# Nanobody designs against a Pseudomonas antibiotic biosynthesis monooxygenase

Target sequence: MSRQVKGRFGLGKLLLIQATAQQTATLHEQLLAAATATLRLPGCMVCQLHASRRSARHWIMRFEWLDQQALQLSIDKVLEPLLQQLFDSGALSALQVFGGPDAFPPADVLDDVEPI

Starting nanobody: QVQLQESGGGLVQAGGSLRLSCAGSGRNVRIYFAAWFRQAPGKEREFVSSINLRFGILVYRDSVKGRFTIARDNAANAVYLQMNSLKPEDTAVYYCAAKFGKDSNIYWGQGTQVTVSS

The site comprised three stretches of the monooxygenase: the Q4–G10 loop, the helix, loop and strand from L39 to Q48, and E64–D67. Both chains are numbered sequentially, without an antibody numbering scheme.

In the starting nanobody, F33 of CDR1 and I106 of CDR3 covered target M45 and L66, while CDR2 lay along target L39–Q48. Framework residues F37, F47 and W108 added nonpolar contacts, and binder R45 and K99 formed salt bridges with target D67 and E64, respectively. All structures and binding effects here were computed and remain to be tested by experiment.

## 1. V59L+Y107T

Predicted binding was far weaker with V59L+Y107T, so the starting nanobody remained the baseline. V59 in CDR2 had rested against target R40 and P42, while Y107 in CDR3 had grazed target G7. The variant could not be placed reliably, leaving the cause unresolved.

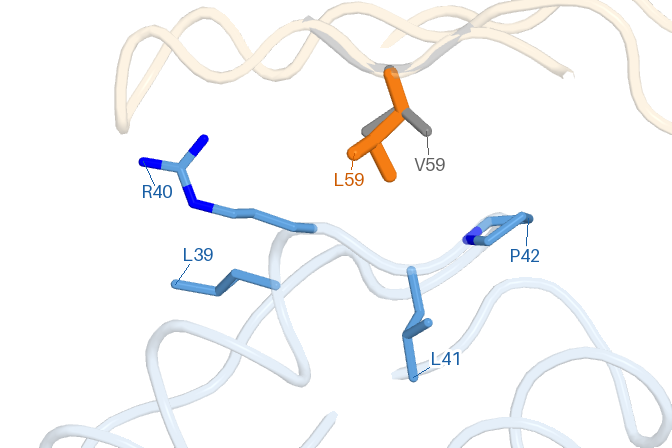
V59L overlaid on the earlier pose near target R40 and P42, with the old side chain gray, the new one orange and target residues blue. Each close-up shows one of several predicted models, with close polar atoms joined by dashes; the text goes by what most predictions agree on, which may be fewer bonds.

## 2. F33Y

F33Y outperformed the baseline in silico and was carried forward. Phenylalanine had contacted target M45 and L66. Tyrosine kept M45 and added a hydrogen bond to the target G43 backbone, while binder W108 picked up L66. The hydroxyl probably helped by giving the ring a polar anchor beside the hydrophobic patch.

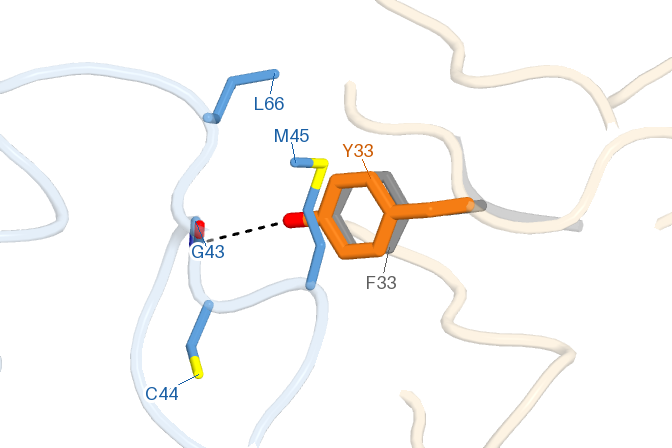
F33Y with target G43, M45 and L66.

## 3. F55D

F55D brought a large predicted loss. This CDR2 ring had lain against target L39, V46 and Q48, and no dependable pose emerged with aspartate. A short, charged group was probably a poor match for that largely nonpolar surface, where shedding water would be costly.

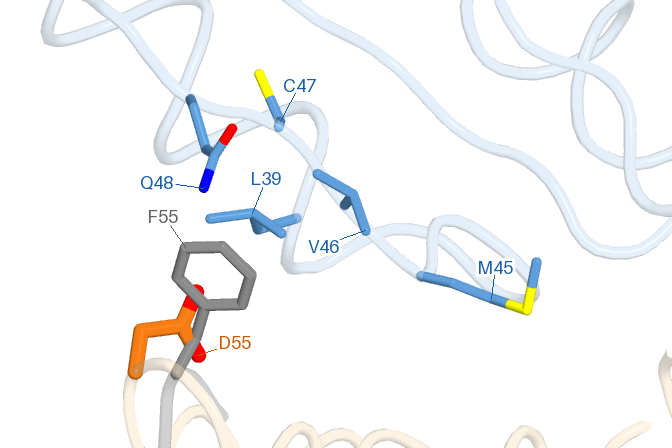
F55D with target L39, V46 and Q48.

## 4. K99Y+S104V

The CDR3 pair K99Y+S104V underperformed in silico. K99, which no longer showed its salt bridge in this baseline, contacted target M45, as did tyrosine. V104 kept serine's contact with target F9 and added a backbone hydrogen bond to G10. These contacts did not explain the loss.

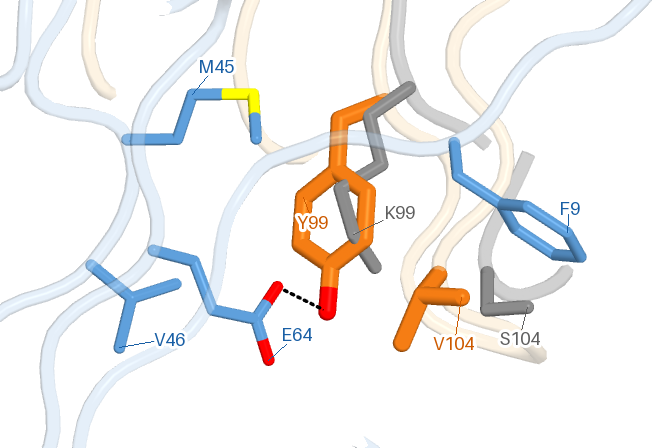
K99Y+S104V with target F9, M45 and E64.

## 5. R54L+F55Y

R54L+F55Y gave a predicted gain and became the baseline. In CDR2, R54 had hydrogen-bonded to target Q48 but sat near the like charge of target R62; leucine only brushed V46. Y55 retained target L39 and V46, exchanging the Q48 contact for a hydrogen bond to the C47 backbone. Reduced repulsion, the new bond or both may have contributed.

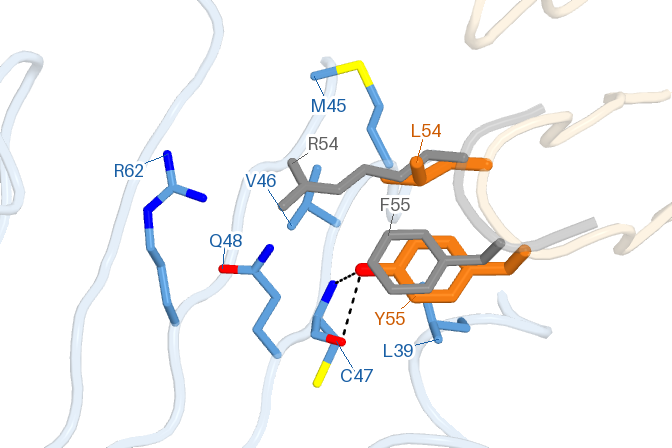
R54L+F55Y with target V46, C47, Q48 and R62.

## 6. Y55F+Y107S

Y55F+Y107S was expected to reduce affinity sharply. F55 regained target Q48 but lost the bond to C47, and serine at 107 gave up tyrosine's contact with target G7. Either the missing hydroxyl or the missing CDR3 ring could have mattered.

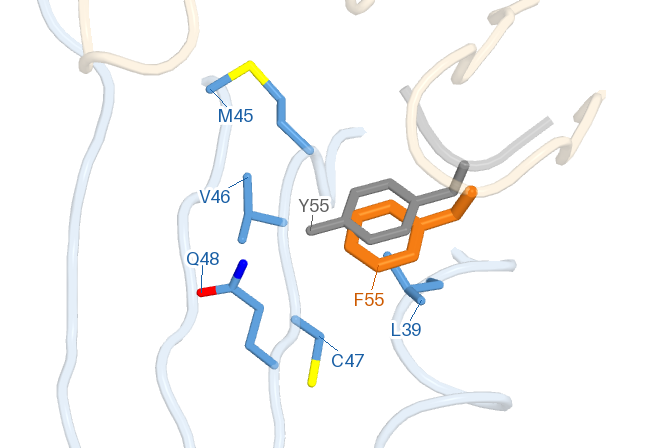
Y55F with target L39, V46, C47 and Q48.

## 7. Y33I+N52L

Y33I+N52L was predicted to be severely damaging. Binder Y33 and the CDR2 residue N52 had hydrogen-bonded to the target backbone at G43 and M45, respectively. Aliphatic side chains cannot make those bonds, a plausible cause, although the variant's placement was too uncertain to check.

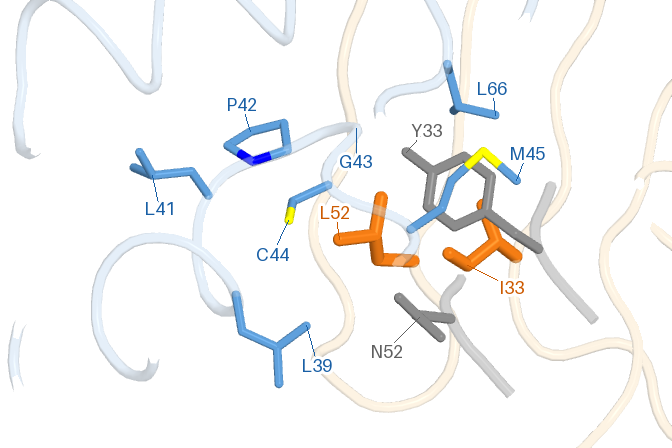
Y33I+N52L with target G43, C44 and M45.

## 8. Y55F+V59L

With Y55F+V59L, predicted binding was much weaker. F55 stayed against target L39 and V46 without the C47 bond, while L59 extended valine's contact with target R40 to L41 and P42. This second loss involving Y55F suggested that the hydroxyl mattered, but V59L had also appeared in an earlier large loss.

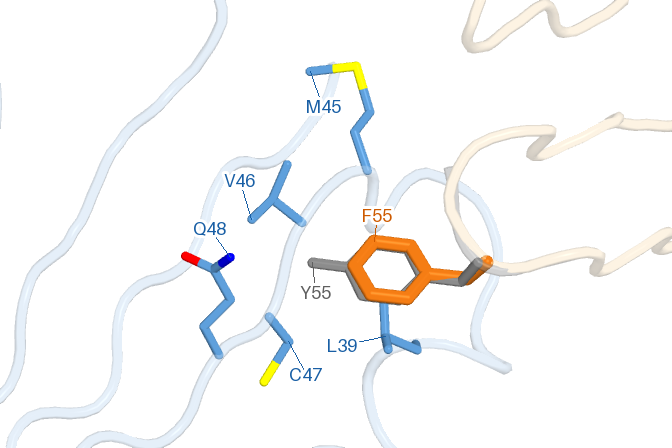
Y55F with target L39, V46 and C47.

## 9. V59T+K99N

V59T+K99N produced a predicted loss. Threonine replaced valine's packing against target R40 with a hydrogen bond to its backbone. N99 scarcely reached target M45, which lysine had contacted, and binder I106 gained packing with target R8. The new interactions may not have repaid the lost nonpolar contact.

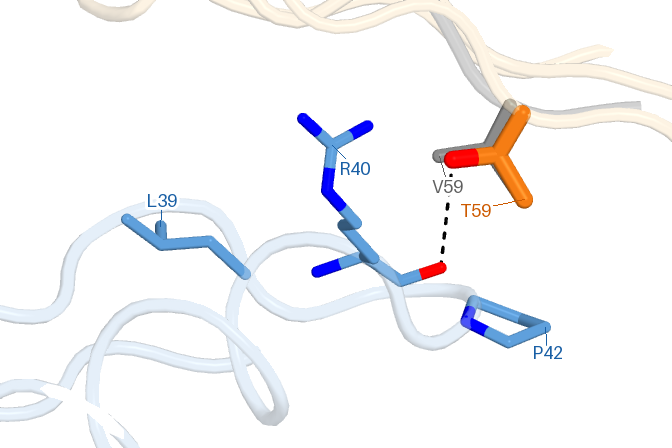
V59T with target L39, R40 and P42.

## 10. Y33I+S104V

Y33I+S104V fell far below the baseline in silico. Isoleucine removed the ring that met target M45 and the hydroxyl that bonded to G43, whereas S104 had only skimmed target R8–G10. Position 33 was thus the likelier cause, though the mutations were not separated and no trustworthy pose was obtained.

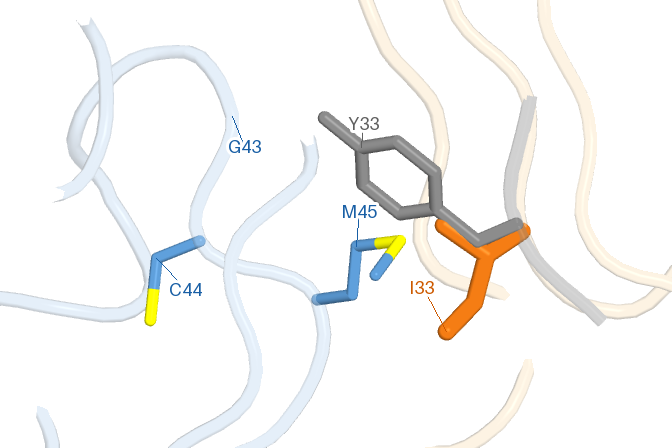
Y33I overlaid on the earlier pose near target G43, C44 and M45.

## 11. Y33L+S104P

A large predicted loss followed Y33L+S104P. Leucine could not reproduce tyrosine's bond to target G43, and proline may have constrained CDR3 beside target R8–G10. With the complex poorly defined, both explanations stayed tentative.

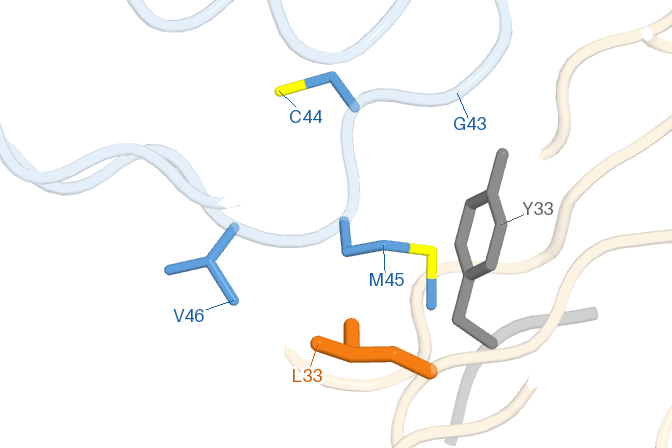
Y33L with target G43, M45 and V46.

## 12. L54F+Y55H

L54F+Y55H was expected to reduce affinity. Position 54 traded a glancing contact with target V46 for one with Q48. H55 kept target L39 but lost V46 and the C47 bond, perhaps because histidine has a shorter reach. Elsewhere, binder Q110 gained a contact with target R3.

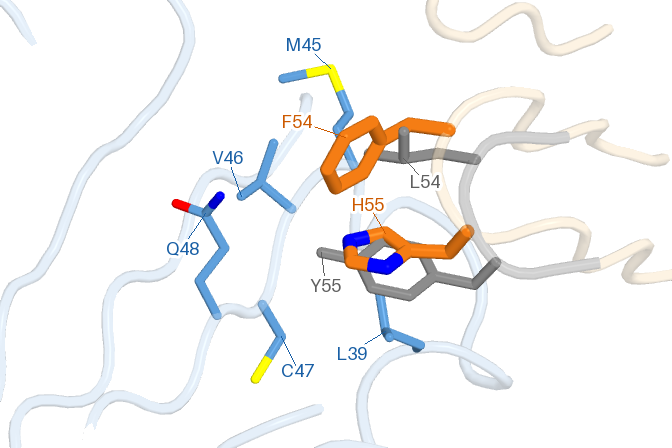
L54F+Y55H with target L39, V46, C47 and Q48.

## 13. N52L+K99N

N52L+K99N underperformed by a wide margin in silico. The mutations removed the amide bonded to the target M45 backbone and shortened a side chain that had leaned on the same residue. Losing the bond was a plausible cause, but the variant had no reliable placement to inspect.

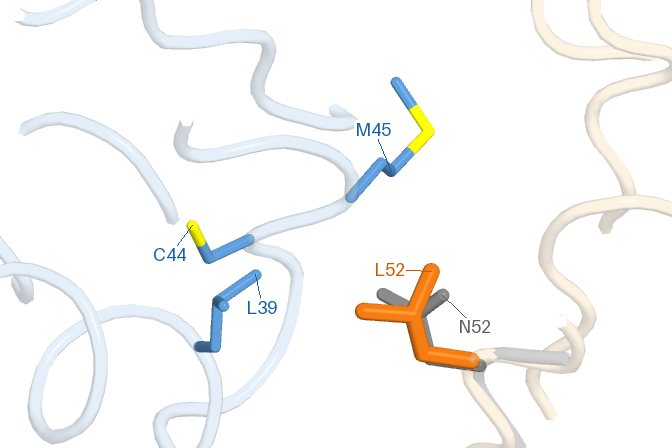
N52L overlaid on the earlier pose near target L39, C44 and M45.

## 14. I106Y

I106Y weakened predicted binding. Isoleucine had contacted target G10, M45 and L66 and shared a backbone hydrogen bond with R8. Tyrosine kept all of these except M45, adding packing against R8 and F9 and a bond to the L66 backbone. An aliphatic fit against M45 may have been worth more than those additions.

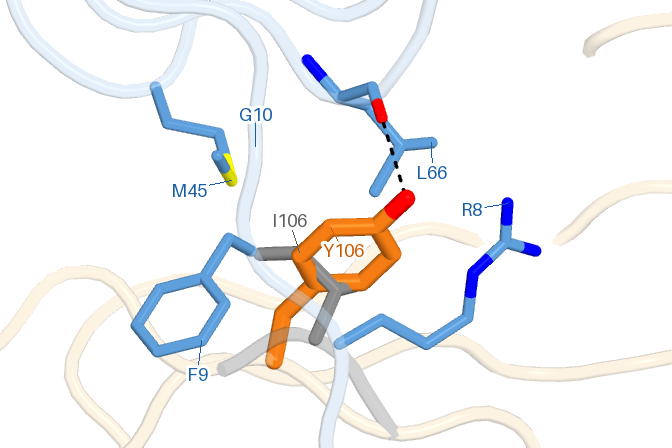
I106Y with target R8, F9, M45 and L66.

## 15. I57F+I106L

I57F+I106L was predicted to be highly damaging. I57 in CDR2 had sat against target L39 and R40, and I106 had spanned G10, M45 and L66. Both replacements were still hydrophobic, suggesting that shape mattered at one or both sites, but the new contacts could not be established.

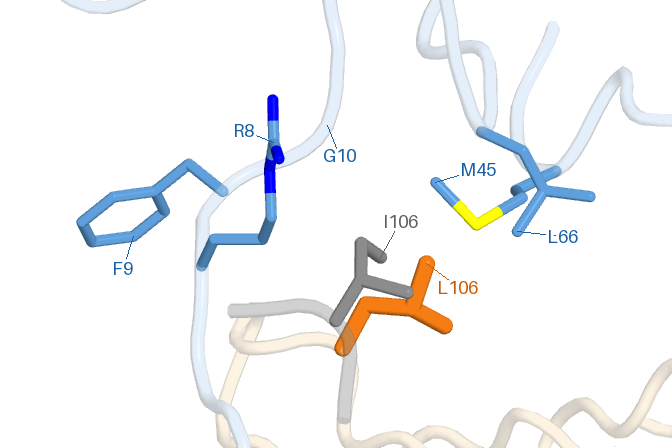
I106L with target R8, G10, M45 and L66.

## 16. Y33R+N52Y

Predicted binding dropped steeply with Y33R+N52Y. The original residues had bonded to the target backbone at G43 and M45. Arginine may have brought unwelcome charge beside M45, and tyrosine may have crowded asparagine's place, though no credible pose was available to show either effect.

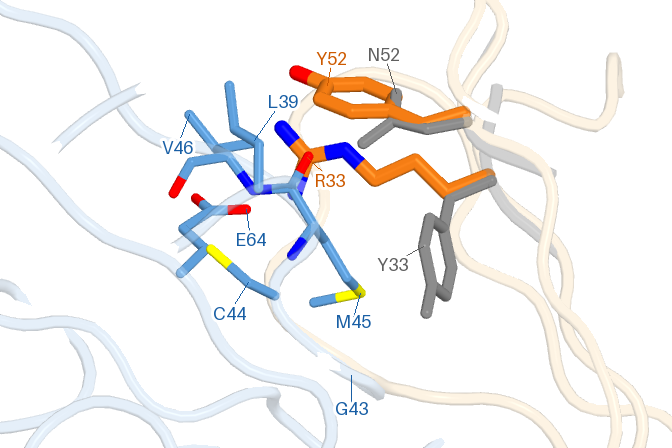
Y33R+N52Y overlaid on the earlier pose near target G43, M45 and E64.

## 17. N105D+I106V

N105D+I106V was predicted to be tolerated, with about no change, and was not carried forward. D105 in CDR3 contacted target G7 as asparagine had. V106 lost the bond to target R8 and the G10 contact but kept M45 and L66, consistent with that hydrophobic pair being the main need at this position.

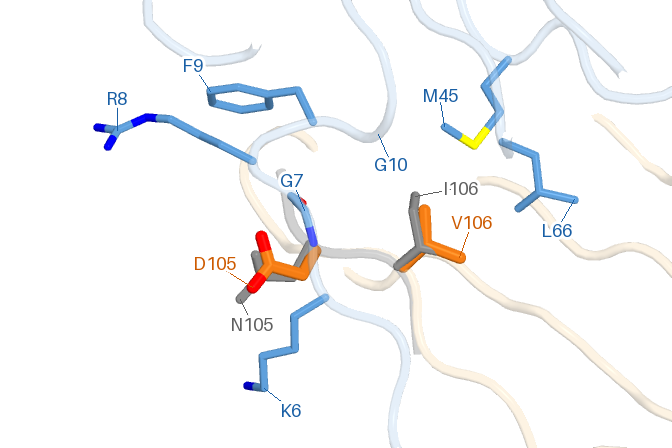
N105D+I106V with target G7, R8, M45 and L66.

## 18. K99A+N105R

K99A+N105R was expected to enhance affinity and became the baseline. Alanine kept only a trace of lysine's contact with target M45. Where N105 had contacted just target G7, arginine hydrogen-bonded to the G7 backbone and lay along G7, R8 and F9. Binder Y33 also gained packing against target G43. Arginine's reach along the loop offered a plausible explanation, but neither mutation was tested alone.

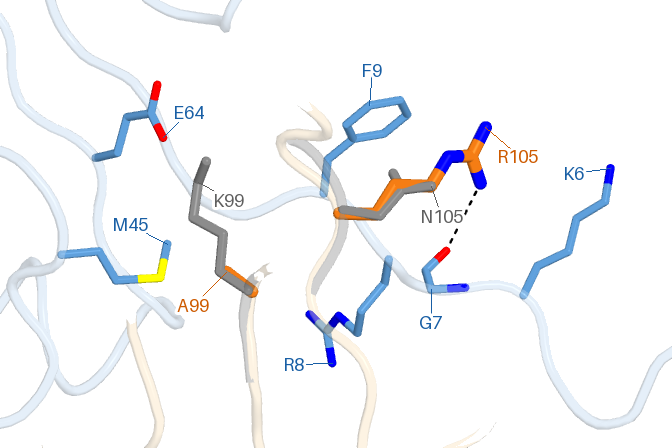
K99A+N105R with target G7, R8, F9 and M45.

## The resulting design

The best design carried F33Y+R54L+F55Y+K99A+N105R. It far outperformed the starting nanobody in silico, and its interface was predicted with moderate confidence.

Final sequence: QVQLQESGGGLVQAGGSLRLSCAGSGRNVRIYYAAWFRQAPGKEREFVSSINLLYGILVYRDSVKGRFTIARDNAANAVYLQMNSLKPEDTAVYYCAAAFGKDSRIYWGQGTQVTVSS

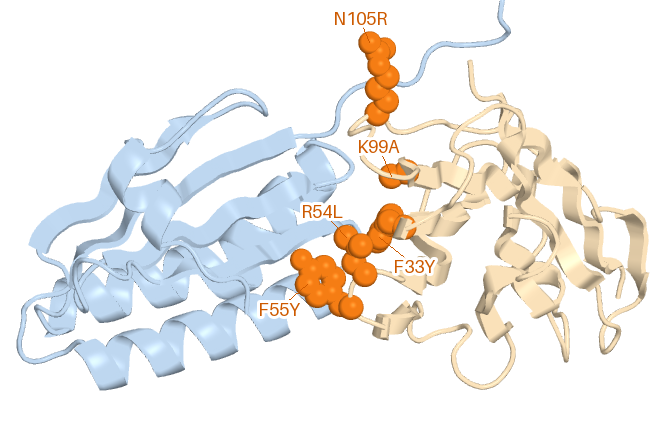
The whole final complex, with the target pale blue, the binder pale orange and side chains that differ from the start as orange spheres.

## What this target wants from a binder

The predictions favored hydrophobic cover over target L39, M45, V46 and L66, combined with side chains that hydrogen-bond to the target backbone. The clearest case was tyrosine at binder position 33, which met M45 and bonded to G43. Paired mutations also supported binder N52, Y55 and R105, bonded to target M45, C47 and G7, respectively.

At binder position 106, the predictions favored isoleucine against target M45 and L66, with valine tolerated alongside N105D. Binder I57 and V59 supplied similar branched side chains at the target helix, and Y107 covered target K6 and G7. Binder L54 and A99 made little contact, and leucine avoided a positive charge near target R62. The framework contacts of F37, F47 and W108 and the salt bridge from binder R45 to target D67 were part of the final interface but were never mutated.

The predictions argued most directly against aspartate at 55 and tyrosine at 106. On the less certain evidence of paired mutations, they also disfavored replacing Y33, N52, Y55 or Y107, enlarging positions 57 or 59, and putting tyrosine or asparagine at 99. Extra contacts alone did not ensure stronger predicted binding.